# Editing a nanobody against an Lrp/AsnC family regulator

The starting design was a 121-residue nanobody set against a helix and a strand of an Lrp/AsnC family transcriptional regulator from the DPANN group. All structures and binding outcomes here were computed, and none was measured in an experiment.

Target, possibly a single domain of the protein: MLLNKSAMVMCGCITMKAYVQVSLDSAREKEVLEKLQSLPEVIDVHILFGEWDMIAKIDLPNPEELGSFVIDKIRSLPGVKLTSTMVIAK

Starting nanobody: EVQLVESGGGTVQPGGSLRLSCEVSGTFSVILDMGWDRQAPGKQRELVATIRRDGTIYYADSVKGRFAISRDKDKNTVYLEMNNLKPEDTAVYYCDVIVYYLSTFDDKESWGQGTQVTVSS

Predicted complex (target, then binder):
Amino acid sequence: MLLNKSAMVMCGCITMKAYVQVSLDSAREKEVLEKLQSLPEVIDVHILFGEWDMIAKIDLPNPEELGSFVIDKIRSLPGVKLTSTMVIAK
Amino acid sequence: EVQLVESGGGTVQPGGSLRLSCEVSGTFSVILDMGWDRQAPGKQRELVATIRRDGTIYYADSVKGRFAISRDKDKNTVYLEMNNLKPEDTAVYYCDVIVYYLSTFDDKESWGQGTQVTVSS
Repeated sequence: MLLNKSAMVMCGCITMKAYVQVSLDSAREKEVLEKLQSLPEVIDVHILFGEWDMIAKIDLPNPEELGSFVIDKIRSLPGVKLTSTMVIAK
Repeated sequence: EVQLVESGGGTVQPGGSLRLSCEVSGTFSVILDMGWDRQAPGKQRELVATIRRDGTIYYADSVKGRFAISRDKDKNTVYLEMNNLKPEDTAVYYCDVIVYYLSTFDDKESWGQGTQVTVSS
């Protein structure tokens, strides 16, 4: 079990942050917002005006877990239609 | 790139039945959603039915109880059984698929070229 941040960095456990834009196919903004806010990987989430309905900032260990998280935890929510992910470089 | 091959359209009398199919192939990591849109002359394209990755199904109110969507995961194929067809169902029907690319972390919605369904006496 890793007990500190230094051990995580040494093992290559550098976290990555991303923004995920979400479009909905139904009027479920509040329901989806609350579910996203409950996920420990979600730093922040906002409802948007325009083509995208919501944006979430997320923090994950690596690209493989980012893809799995989007598919299994975000897209699985009732009402979510499309997602677009922007990995943060800095 | 996603390729969609649609079949099963045609002309039937009111009350008739048709079965549409759409086979998905090409480059993608995962198929997320599969379904059908339609567009009648002079009208906006509308969602008819969709089946999500987890098996959850949606139908437009206008087709509930008459149409049935299903899929065969082994063949990457989605079907639309259309029963008790009405003149109002006359439209071009488009296969509508959402795939995911792990290389770019994005979904992509793609539509087929469409298949004509005509309901007339």

Numbering runs sequentially along each chain, without an antibody scheme. The nanobody's CDR3 did much of the work: F105, D106 and D107 hydrogen-bonded along the target's T83–T85 strand, while I98 and E109 met target K81. Binder L32 and Y100 rested on the helix at I71, and binder D33, R52 and D107 gathered around target R75. Each trial was compared with the best design so far, called the template.

## Trial 1: Y100D

Y100D, in CDR3, was predicted to weaken binding. The tyrosine had lain against target V70 and I71, and the variant could not be placed reliably. A short, charged aspartate is probably a poor substitute for an aromatic ring beside these hydrophobic side chains.

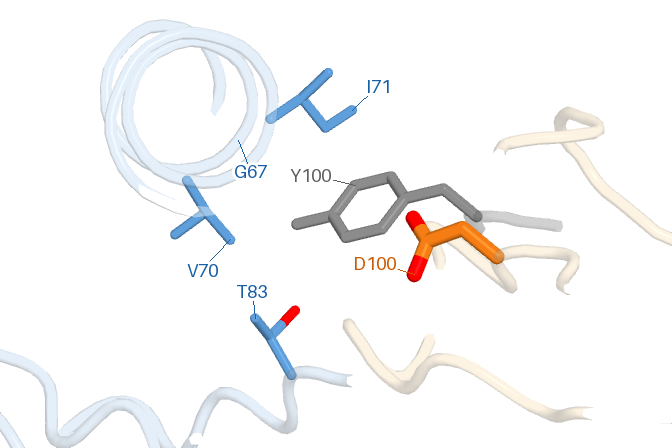
Y100D near target V70 and I71, with the old side chain in gray, the new one in orange and target residues in blue. Dashes in these pictures mark polar contacts in a single prediction; the text goes by what most predictions agree on, which may be fewer bonds.

## Trial 2: D107H

With D107H, the nanobody was predicted to bind worse. This CDR3 aspartate had formed a salt bridge with target R75, touched L82 and hydrogen-bonded to T83. The variant's position was uncertain, but histidine is bulkier and lacks the negative charge, so it likely suited that network less well.

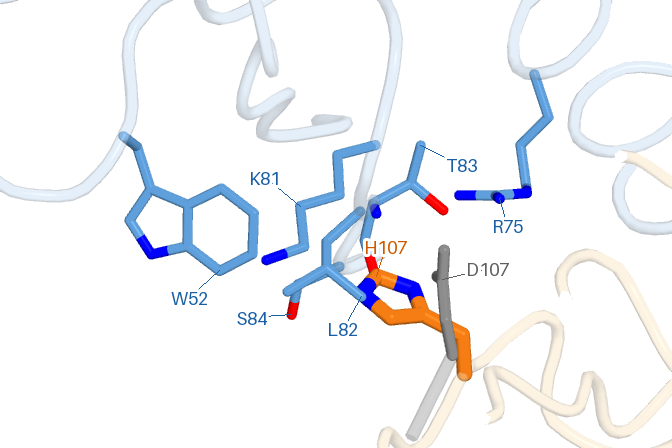
D107H laid onto the earlier design's pose, near target R75, L82 and T83.

## Trial 3: D33E and Y100E

Together, D33E and Y100E were predicted to weaken binding greatly, and no dependable pose emerged. In CDR1, D33 had paired with target R75; glutamate kept the charge but lengthened the side chain. Y100E again swapped the ring beside V70 and I71 for an acid. Either edit could have been responsible.

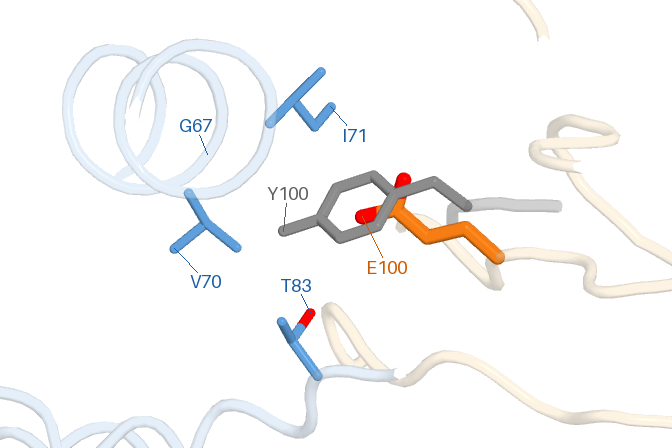
Y100E beside target G67, V70 and I71.

## Trial 4: L102R and F105L

The CDR3 edits L102R and F105L were predicted to strengthen binding substantially. L102 had touched target G67, whereas the arginine found no lasting partner. F105 had spread across P63, L66, G67, T85 and V87; leucine touched just L66 and T85, with a main-chain hydrogen bond to the latter.

Binder Y100 also lost V70, and D106 lost its bond to the T85 backbone. The smaller leucine may have let the loop settle against the strand, although this trial could not separate the edits. Both entered the template.

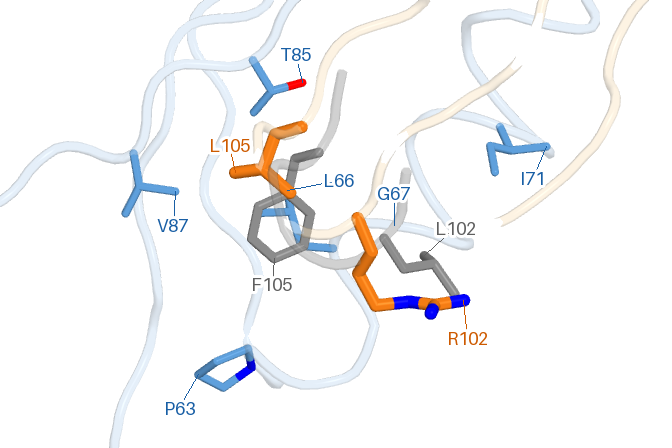
F105L and L102R, with target P63, L66, G67, T85 and V87.

## Trial 5: R53T

The R53T variant was predicted to bind far worse. In the template, this CDR2 arginine leaned on target I71. Its long, partly nonpolar side chain may have bridged a distance that threonine could not, though the variant's pose was too uncertain to confirm this.

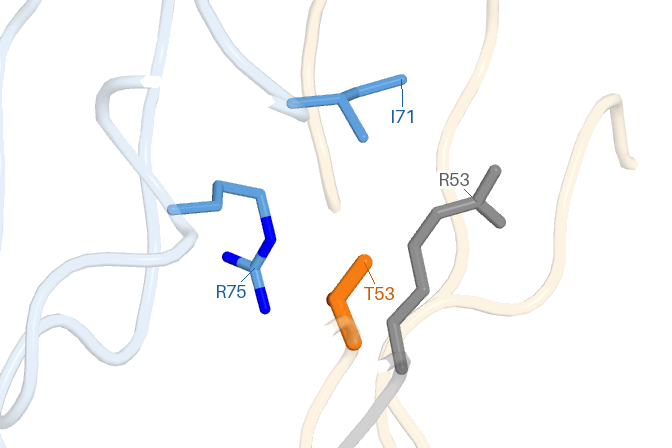
R53T near target I71 and R75.

## Trial 6: Y100L and D106S

Combining Y100L with D106S was predicted to weaken binding sharply, leaving the complex without a trustworthy arrangement. Binder Y100 had covered target I71, and D106 had touched and hydrogen-bonded to S84. Leucine kept a hydrophobic side chain but gave up the ring, while serine removed a charge. Their effects could not be told apart here.

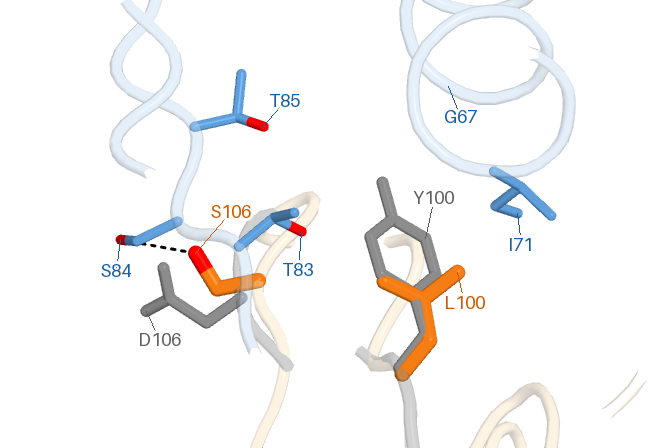
D106S and Y100L, with target I71, T83, S84 and T85.

## Trial 7: V30I

V30I, in CDR1, was predicted to strengthen binding. Both valine and the slightly larger isoleucine only grazed target I71, and binder D106 stopped packing against S84 while keeping its hydrogen bond. These contacts did not explain the gain. I30 was carried forward.

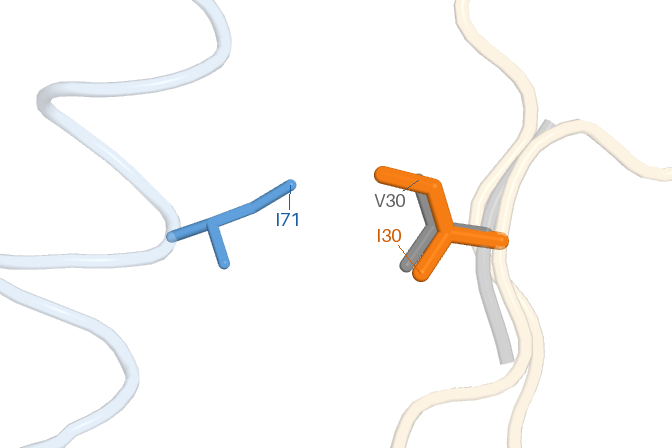
V30I next to target I71.

## Trial 8: L32Q

L32Q left predicted binding about the same. The CDR1 leucine had touched target I71 and R75, while glutamine kept only R75. Elsewhere, binder D106 regained its packing on S84, but R53 lost I71 and D107 lost its packing on T83. The position apparently tolerated a polar side chain of similar size. The template kept leucine.

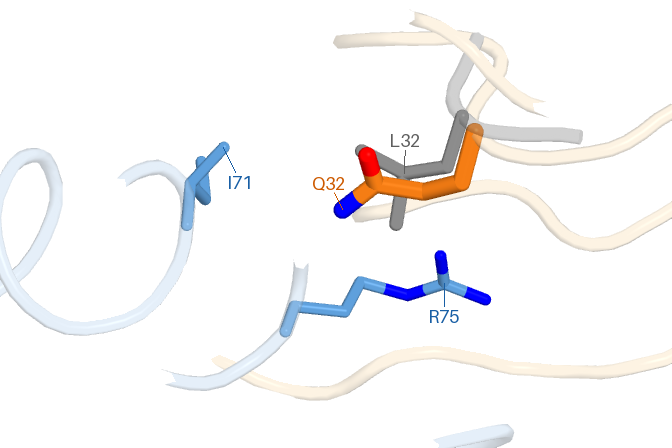
L32Q beside target I71 and R75.

## Trial 9: L32G and T104A

A design carrying L32G and T104A was predicted to bind much worse, and its placement was unreliable. Glycine removed the side chain that had met target I71 and R75, and may have loosened CDR1. Since T104 in CDR3 had only brushed T85, L32G seemed the likelier cause, though neither edit was tested alone.

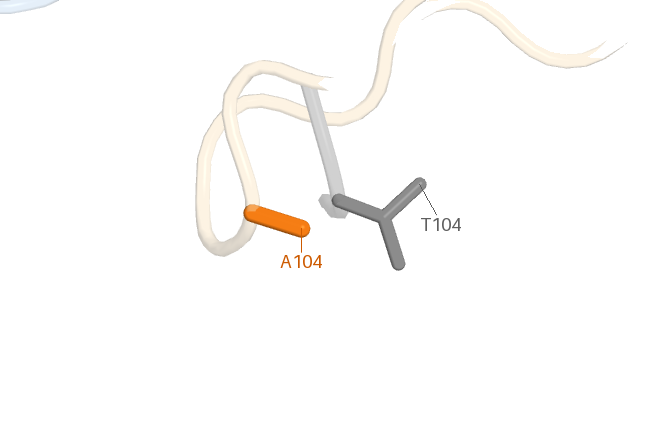
T104A, with no target residue close enough to be drawn.

## Trial 10: I30W and L32W

Introducing I30W and L32W was predicted to weaken binding. W30 now lay against target I71, W32 kept leucine's contacts with I71 and R75, and CDR3 gained contacts too. However, binder D33 lost its salt bridge to R75, and R52 lost its hydrogen bonds to the backbone of R75 and V80. The large rings seemed to add packing at the expense of more valuable polar contacts.

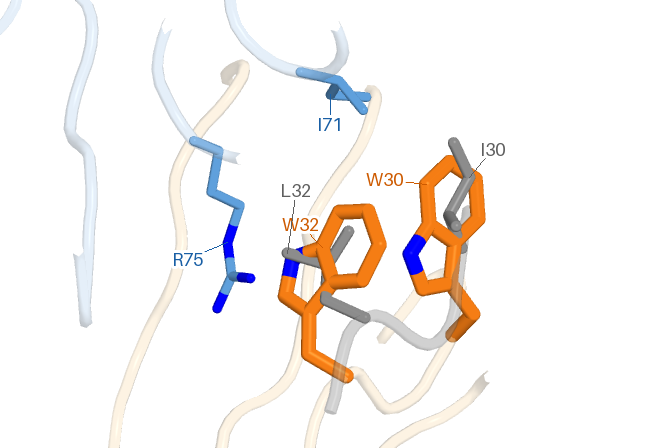
L32W and I30W, with target I71 and R75.

## Trial 11: L105P

For L105P, binding was predicted to weaken greatly. Like leucine, proline touched target T85 and shared a main-chain hydrogen bond with it, and binder D106 even regained packing on S84. The contacts therefore offered no explanation. Proline restricts the backbone and has no amide hydrogen, which may have been costly in a loop running alongside a strand.

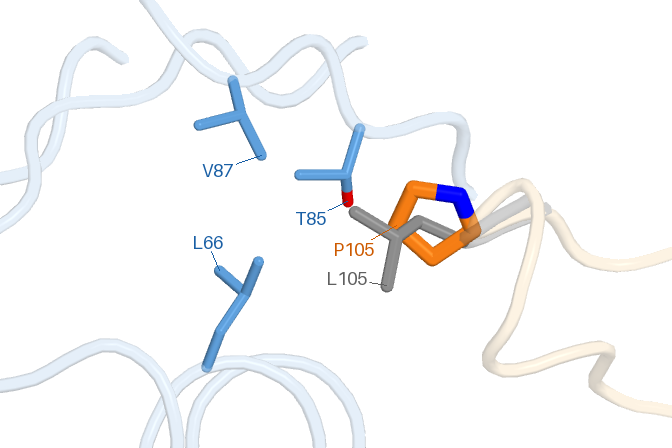
L105P near target L66, T85 and V87.

## Trial 12: L32F and D33L

The neighboring edits L32F and D33L were predicted to make the nanobody bind far worse. L32 had met target I71 and R75, and D33 had formed a salt bridge with R75, which leucine cannot do. That loss was a plausible cause, but without a credible pose, crowding by phenylalanine could not be excluded.

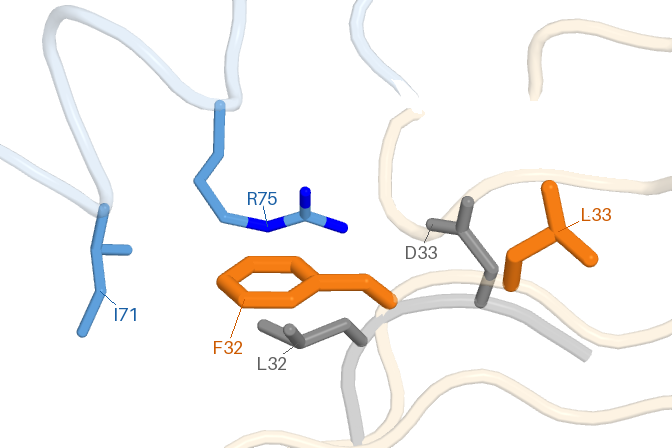
L32F and D33L beside target I71 and R75.

## Trial 13: L32Q and D106S

Paired, L32Q and D106S were predicted to strengthen binding. Glutamine again touched target R75 without I71. Serine kept aspartate's hydrogen bond to S84 and also packed against it. Binder R52 gained a bond to the L77 backbone, while D107 lost packing on T83.

Because L32Q alone had been neutral on this template, the gain pointed to D106S, at least alongside glutamine. A small hydroxyl could serve S84 without bringing a charge into the interface. By inference, Y100L became the main suspect in trial 6. Q32 and S106 both joined the template.

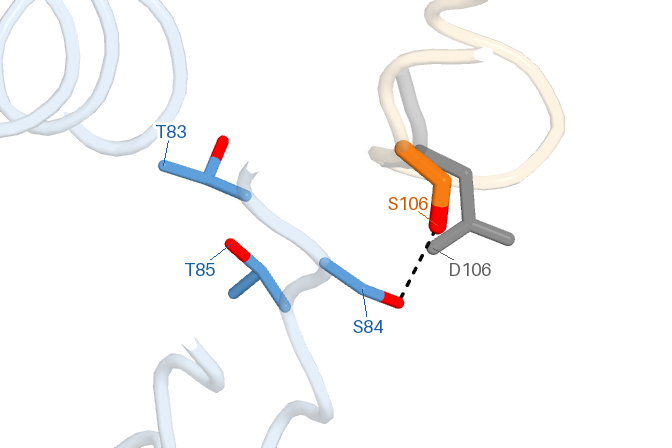
D106S against target T83, S84 and T85.

## Trial 14: R53Y and D107S

R53Y with D107S was predicted to weaken binding severely, and no convincing pose was found. Tyrosine replaced the flexible arginine that had rested on target I71. Serine replaced the aspartate that had linked R75 to the T83 strand, ruling out that salt bridge. Both positions had already proved sensitive, so either edit might have contributed.

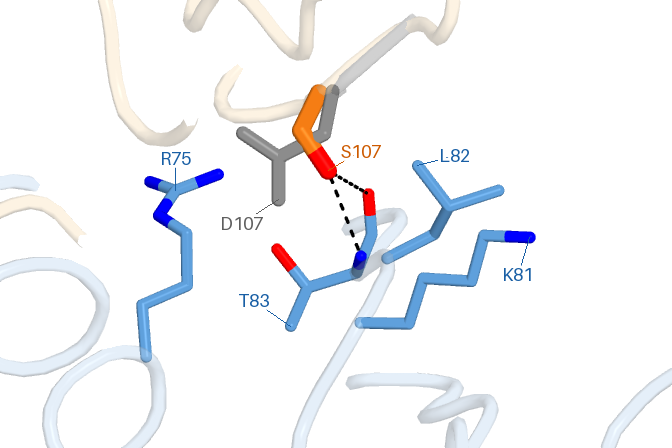
D107S near target R75, K81, L82 and T83.

## Trial 15: L105F

Restoring phenylalanine with L105F was predicted to weaken binding. Where leucine now touched only target T85, the ring again reached P63, L66, G67 and V87 as well. But binder S106 traded its S84 hydrogen bond for one to the T85 backbone, and R53 lost I71. The ring may have nudged the nanobody out of a better position, suggesting that F105L had contributed in trial 4.

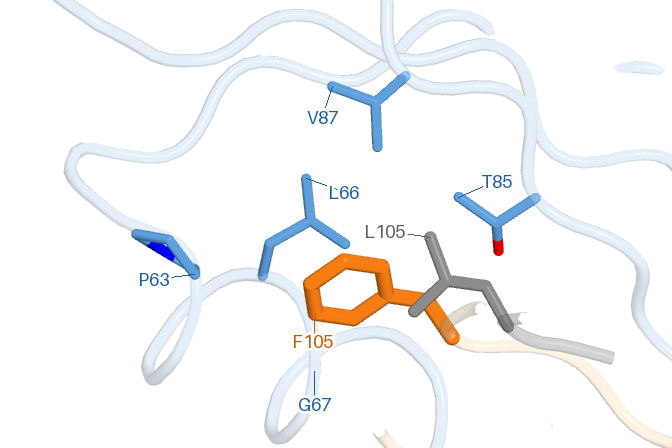
L105F among target P63, L66, G67, T85 and V87.

## Trial 16: R52Y and S106T

With R52Y and S106T, the design was predicted to bind worse. In CDR2, R52 had hydrogen-bonded to the backbone of target R75, L77 and V80, despite sitting near R75's like charge. Tyrosine merely skimmed D25, and binder R53 lost I71. Threonine preserved serine's contacts with S84, making the loss of arginine the likelier explanation.

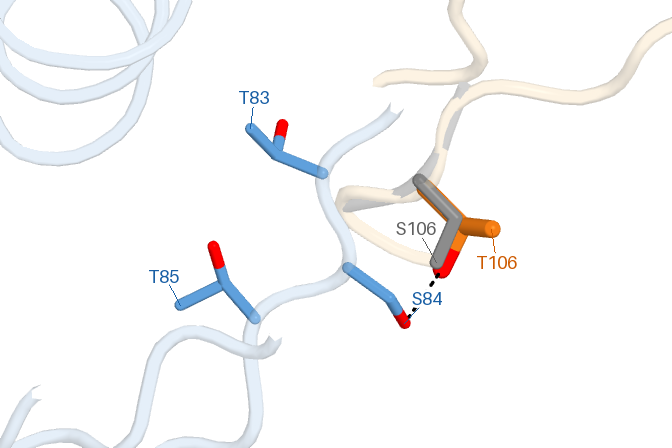
S106T beside target T83, S84 and T85.

## What this target wants from a binder

The best design came from trial 13 and carried V30I, L32Q, L102R, F105L and D106S. It had a confidently modelled interface and was predicted to bind far better than the starting nanobody.

Final nanobody: EVQLVESGGGTVQPGGSLRLSCEVSGTFSIIQDMGWDRQAPGKQRELVATIRRDGTIYYADSVKGRFAISRDKDKNTVYLEMNNLKPEDTAVYYCDVIVYYRSTLSDKESWGQGTQVTVSS

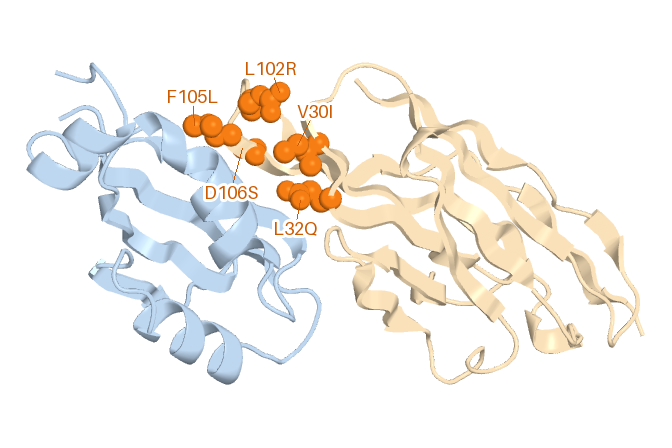
The final complex, with the target in pale blue, the binder in pale orange and side chains that differ from the start as orange spheres.

Along the target's strand, the predictions favored a CDR3 that made main-chain hydrogen bonds with T83 and T85. They preferred leucine at binder position 105, a small hydroxyl at 106 facing S84, and aspartate at 107 linking T83 to R75. Binder I98 and E109 held the K81 end, though neither was varied.

Around target R75, the favored arrangement was binder D33 and D107 pairing with its charge while R52 bonded to the nearby backbone. Over target I71, the predictions favored keeping binder Y100 and R53, with isoleucine at 30 on the fringe and a medium-sized leucine or glutamine at 32.

The predictions argued against an acid at binder position 100, proline or phenylalanine at 105, paired tryptophans in CDR1, and designs that gave up a salt bridge to R75. Extra bulk could touch more of this target yet still be predicted to bind worse, probably because it disturbed the polar contacts that held the nanobody in place.